Client: The target is uL24, a protein of the large ribosomal subunit. The site is a patch of strands with neighbouring loops, and the design is a helical minibinder of 94 residues.

Target sequence: MANILKGDPIVIRRGKERGRRGTVKAVFPRAGMATVEGLNVVKRHTKQQTKQGSMASSQTGGILEKEAPLPISALMYVCTRCNTPTRLRRRQGPNGSQRICAKCGEPARESVKEK

Starting binder: SAEAMRRRGLRRIIRMINATQAELRQEPVDMERAMRMMKATRDFARGVNARVADHMEAIIDMGEVFAGMRPKDRARQLIDALEDVKDVIRYKLA

The two are predicted to dock like this:
Amino acid sequence: MANILKGDPIVIRRGKERGRRGTVKAVFPRAGMATVEGLNVVKRHTKQQTKQGSMASSQTGGILEKEAPLPISALMYVCTRCNTPTRLRRRQGPNGSQRICAKCGEPARESVKEK
Amino acid sequence: SAEAMRRRGLRRIIRMINATQAELRQEPVDMERAMRMMKATRDFARGVNARVADHMEAIIDMGEVFAGMRPKDRARQLIDALEDVKDVIRYKLA
Repeated sequence: MANILKGDPIVIRRGKERGRRGTVKAVFPRAGMATVEGLNVVKRHTKQQTKQGSMASSQTGGILEKEAPLPISALMYVCTRCNTPTRLRRRQGPNGSQRICAKCGEPARESVKEK
Repeated sequence: SAEAMRRRGLRRIIRMINATQAELRQEPVDMERAMRMMKATRDFARGVNARVADHMEAIIDMGEVFAGMRPKDRARQLIDALEDVKDVIRYKLA
């Protein structure tokens, strides 16, 4: 669970979104939180005549949808080789420590790192 | 140069985050002011690095979603999330 990284395919383990799959959008390890693309979406009312910063917006009613943070403990990695939820282990690989699917033993996808 | 300007912008975001964390440590916490500081940081970050701005947006959401928490616990969680963003920035500056 502590091995969840941005870009990981995951499934929600509990709550109203249990069983839904998605891709990790952002991770906050110290806070123990993450956001998942398209999941745990909350609606916010915005002012009616202030549309998204654009006068050309066709949105009526100023409802804004965005992903609220979820506890990382509610997420489980989905192995891209097994296509099953799994725990991740660390193993020393050819290029240093790598994440390994506990079920099939194959390396997990690598996270995208950006400077 | 463009790289030098980018690095200066990233360092300024760290300073804005530090100021926000200091505000969150006040007793009593002025959460409205802290939220305004985070929104200002997000807005500045949009001109510097889109991913840092996205992280700031998520932290602002944490603050709003967790309005029912005790102010001290809410502040502690936000301080931790802000430290996560500083780690992201430090990696970019390394």

How do they meet?

Consultant: Every structure and binding outcome here is computed, not measured. In binder helix 3, H55, A58, I59 and M62 gather around target F28, while D61 and E64 form salt bridges with target K66 and R44, respectively. Helix 4 lies along the target's P29 to A31 loop, and the binder's end meets the target's tail, K113 to K115.

Client: D80T would impair recognition of the target. True?

Consultant: Not true; predicted recognition stays steady. On helix 4, threonine rests against target R30 and A31 as aspartate does, so the negative charge seems dispensable. Binder A94 loses its backbone hydrogen bond to target K115. The starting design remains the template, the best so far, on which each variant is built.

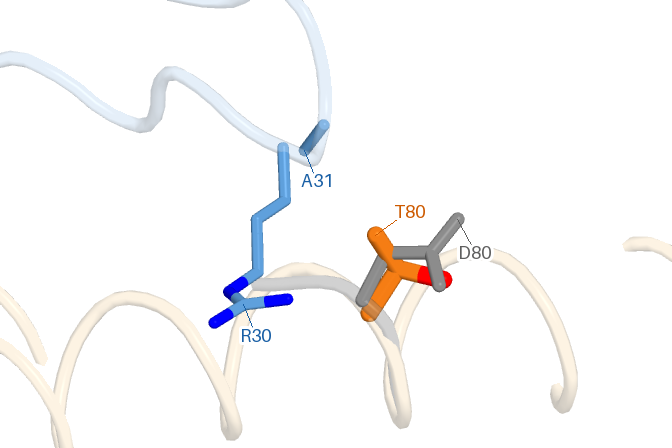
D80T beside target R30 and A31, with the old side chain gray, the new one orange and target residues blue. Each close-up shows one of several predicted models, with close polar atoms joined by dashes; the description keeps to bonds found in a majority of the models.

Client: Up, down or flat: how does D84E affect binding?

Consultant: Far down, in the prediction. Binder D84, on helix 4, touches target F28, P29 and R30, hydrogen-bonds to the backbone of R30 and A31, and forms a salt bridge with R30. The variant has no reliable placement. Glutamate keeps the charge, so its extra carbon probably spoils the fit to that backbone.

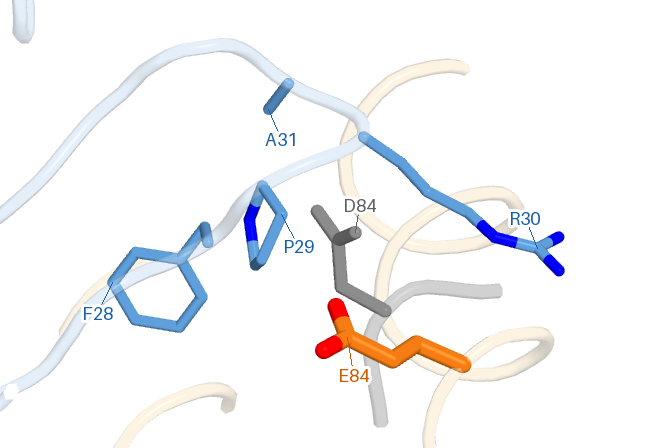
D84E with target F28, P29, R30 and A31.

Client: Is K92G predicted to bind more strongly?

Consultant: No, it appears comparable. Binder K92, late in helix 4, contacts target K115 and hydrogen-bonds to the backbone of E114. Glycine only grazes E114, and binder A94 loses its bond to K115, suggesting that these tail contacts contribute little.

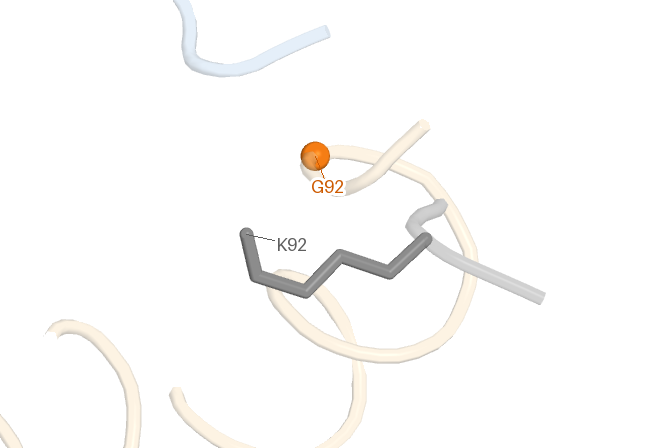
K92G, with the old binder laid onto the new pose and no target residue near enough to draw.

Client: Does A81R make the association less stable?

Consultant: Yes, the modelled association becomes far less stable. Binder A81, on helix 4, just brushes target F28 and A31, and with arginine the complex cannot be placed with confidence. Alanine likely occupies a space too tight for a long, charged side chain.

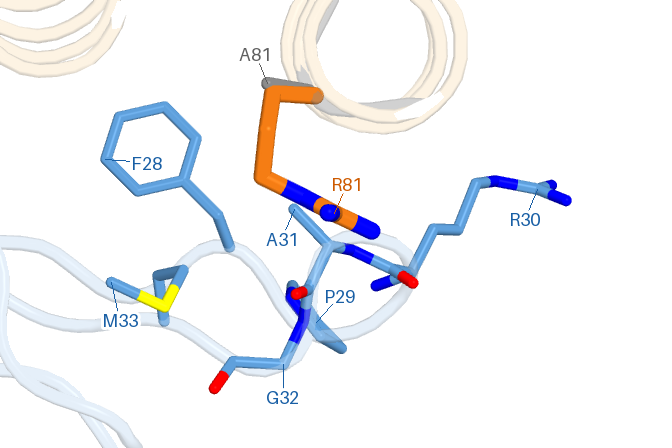
A81R laid onto the earlier design's pose, with target F28 through M33.

Client: Would you tag D61M better, worse or tie?

Consultant: Better, by a large predicted margin. On helix 3, aspartate pairs with target K66 alone, whereas methionine lies against R44, K66, E67, A68 and P69. Binder E57 also gains a salt bridge with target R44. A flexible, nonpolar side chain can cover alanine, proline and the carbon stems of charged residues, which plausibly outweighs the old ion pair. D61M joins the template.

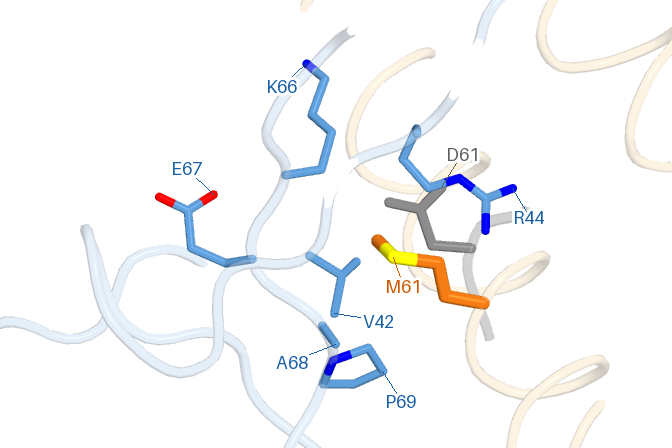
D61M with target V42, R44 and K66 through P69.

Client: With F66Y added, would the binder hold on more firmly?

Consultant: No, it is expected to hold about as firmly as before. Binder F66, on helix 3, leans on target M33, while tyrosine hardly reaches it. Binder R51 and K92 also lose packing against the target's tail, at no evident cost.

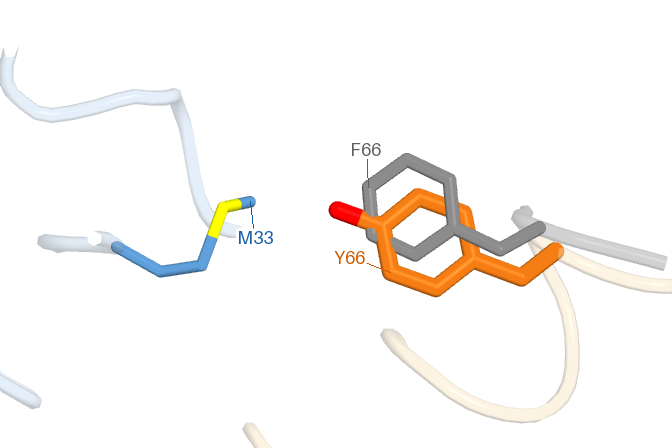
F66Y beside target M33.

Client: Is it true that D80Q would impair recognition?

Consultant: No, computed recognition holds steady. Glutamine keeps aspartate's contacts with target R30 and A31, though binder K92 slips off target K115. Again, a neutral residue seems to serve at position 80.

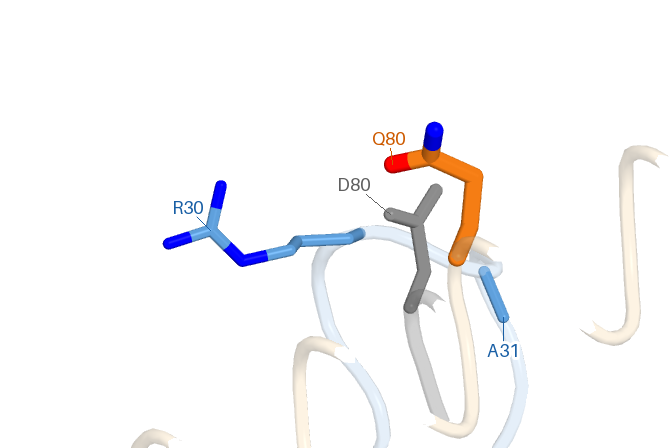
D80Q beside target R30 and A31.

Client: Does Y91W send binding up, send it down or leave it flat?

Consultant: Flat, as modelled. In this template, Y91 on helix 4 lies against target E114 and K115. Tryptophan meets K113 instead, and binder R51 loses its packing on E114. The larger ring seems merely to trade one tail contact for another.

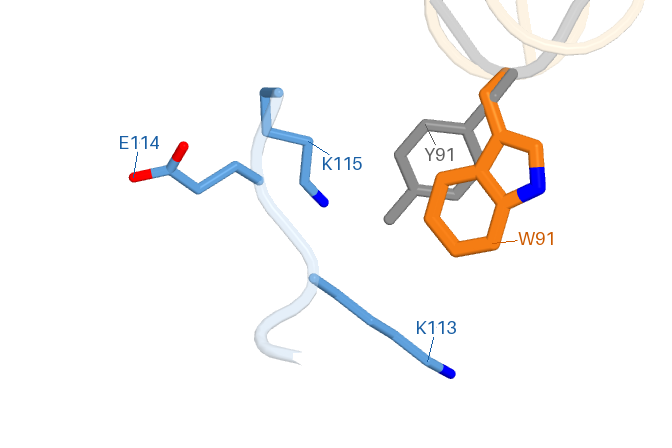
Y91W with target K113, E114 and K115.

Client: Is D84W predicted to bind more strongly?

Consultant: No, it is predicted to bind far more weakly, and no dependable pose emerges. Tryptophan cannot reproduce aspartate's salt bridge to target R30 or accept hydrogen bonds from the loop backbone, and its bulk may crowd the loop. Together with D84E, this points to a need for a short acidic side chain.

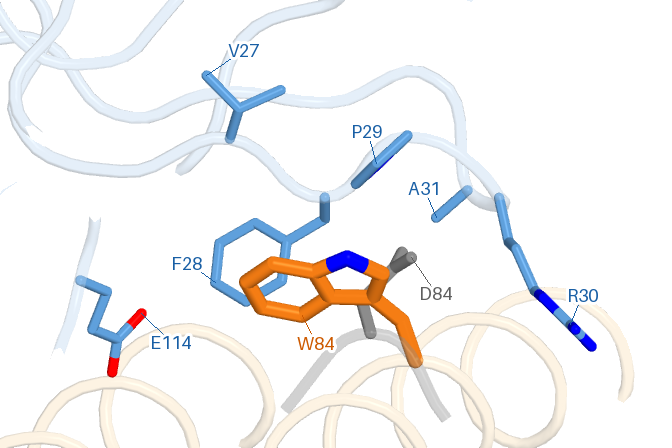
D84W with target V27 through A31, and E114.

Client: Does D80F destabilize the association?

Consultant: No, predicted stability is about the same. Phenylalanine contacts target R30 and A31, just as aspartate, threonine and glutamine do. Such tolerance suggests that binder position 80 sits at the rim, with room to spare.

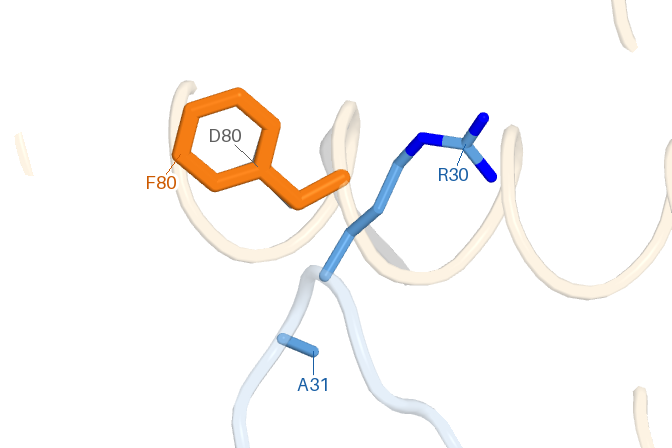
D80F beside target R30 and A31.

Client: Better, worse or tie for A81S?

Consultant: Worse, by prediction. Serine skims target F28 and A31 much as alanine does, while binder D80 loses contact with target A31, and binder R51 stops packing against target E114. These contacts do not clearly explain the drop. Perhaps a hydroxyl is costly to bury here, which, alongside A81R, argues for a small nonpolar residue.

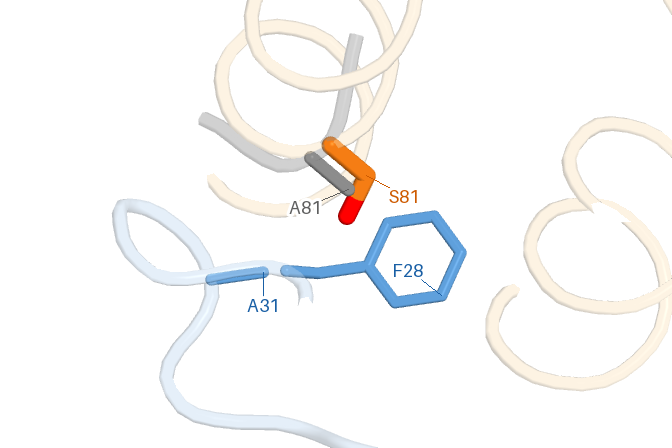
A81S beside target F28 and A31.

Client: Would Y91F give a firmer hold?

Consultant: No, the modelled hold is about as firm. Phenylalanine retains tyrosine's contacts with target E114 and K115 and adds K113, so the hydroxyl appears unnecessary.

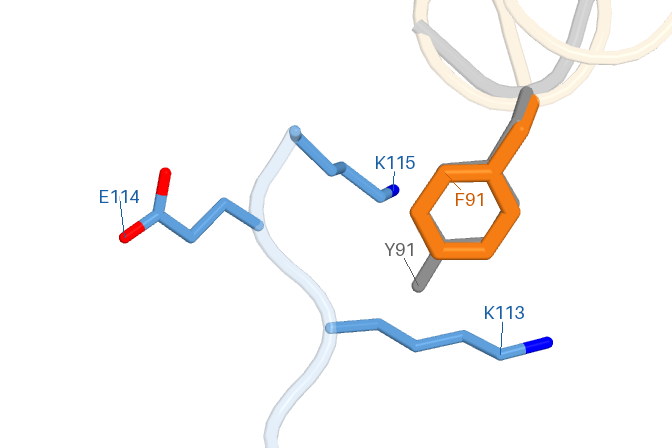
Y91F with target K113, E114 and K115.

Client: K92R would impair recognition. True?

Consultant: Not true; recognition is expected to stay level. Both side chains are long and positive, and both rest against target K115, so the interface changes little.

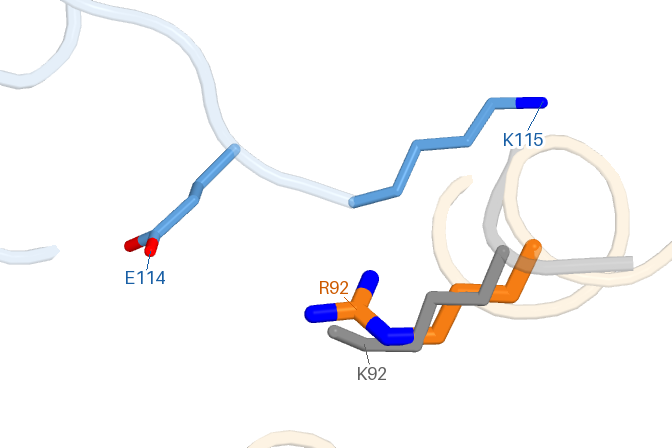
K92R beside target E114 and K115.

Client: Up, down or flat for K92N?

Consultant: Predicted binding is flat. The shorter asparagine gives up target K115 and finds no lasting partner, and binder A94 loses its hydrogen bond there too. As with glycine, loosening this end seems to cost little.

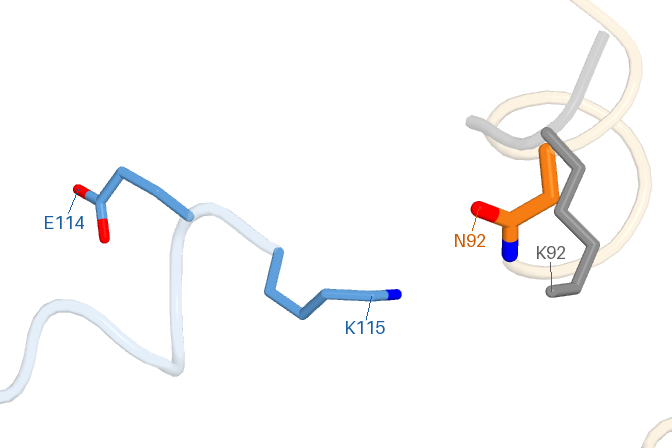
K92N with target E114 and K115.

Client: Is E57Y expected to bind more strongly?

Consultant: No, it looks comparable. On helix 3, the glutamate's salt bridge with target R44 gives way to tyrosine packing against target L64 and K66. The two may offset each other, or neither may matter much. The template still carries only D61M.

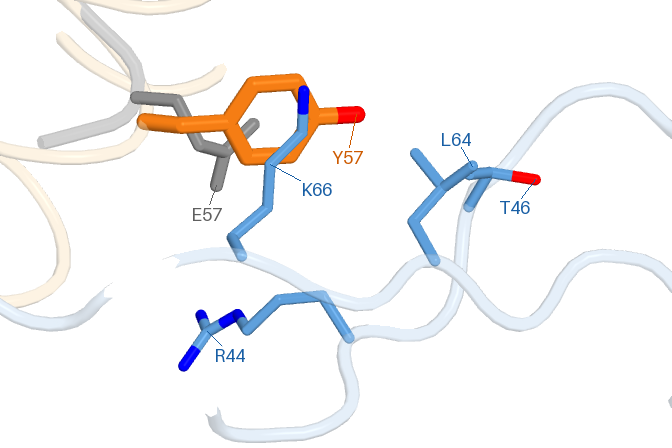
E57Y with target R44, T46, L64 and K66.

Client: Does V65M make the association less stable?

Consultant: No, the computed association becomes more stable. Binder V65, on helix 3, has no consistent contact with the target, whereas methionine reaches target P69. Binder M61 loses its contact with target E67, but the longer side chain at 65 probably extends the nonpolar patch that M61 and M62 form around that proline. V65M joins the template.

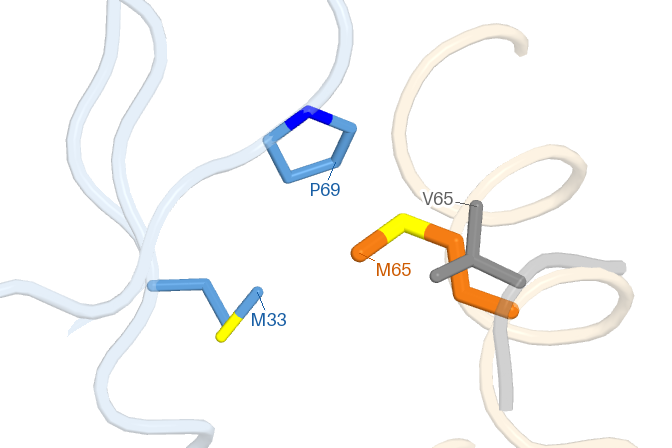
V65M beside target M33 and P69.

Client: How would you tag A58T: better, worse or tie?

Consultant: A tie in predicted binding. On helix 3, threonine keeps alanine's contact with target F28, adds P69 and hydrogen-bonds to K66. Binder D54 gains a salt bridge with target K25, and binder E57 and M61 settle against target K66. The added contacts bring no clear gain, for reasons the structure leaves open, so the template keeps alanine.

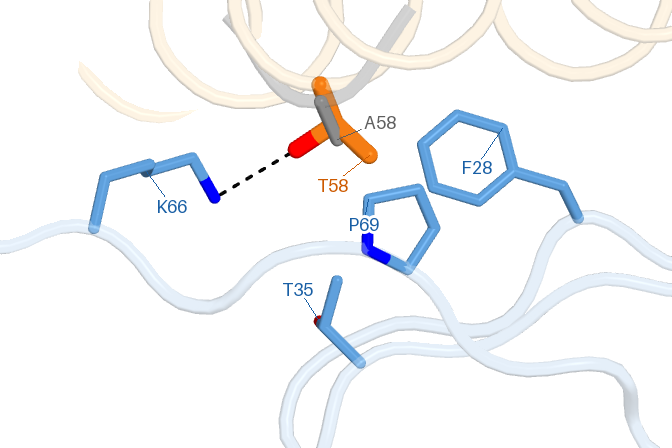
A58T with target F28, T35, K66 and P69.

Client: Which design comes out best overall?

Consultant: The one carrying D61M and V65M. It is predicted to bind far better than the start, with a confidently modelled interface.

Its sequence: SAEAMRRRGLRRIIRMINATQAELRQEPVDMERAMRMMKATRDFARGVNARVADHMEAIIMMGEMFAGMRPKDRARQLIDALEDVKDVIRYKLA

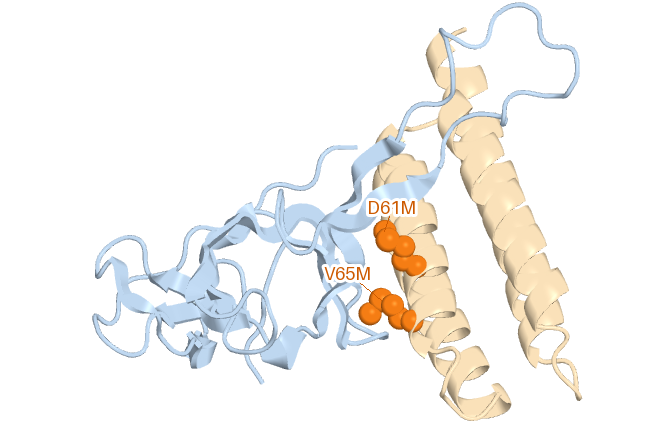
The whole complex, with the target pale blue, the binder pale orange and the D61M and V65M side chains as orange spheres.

Client: So what does this target want from a binder?

Consultant: The predictions favor long nonpolar side chains at binder positions 61 and 65, where methionines join M62 around target P69. On helix 4, they favor aspartate at 84, bonded to the target's R30 and A31 backbone, and alanine at 81. Binder H55, A58, I59, M62 and V85 surround target F28, though only position 58 among them is varied here.

They disfavor a longer or bulkier residue at 84, even an acidic one, and a large or polar one at 81. Positions 57, 58, 66, 80, 91 and 92 tolerate the changes tried without clear benefit, so an extra contact alone is no reason to expect stronger binding.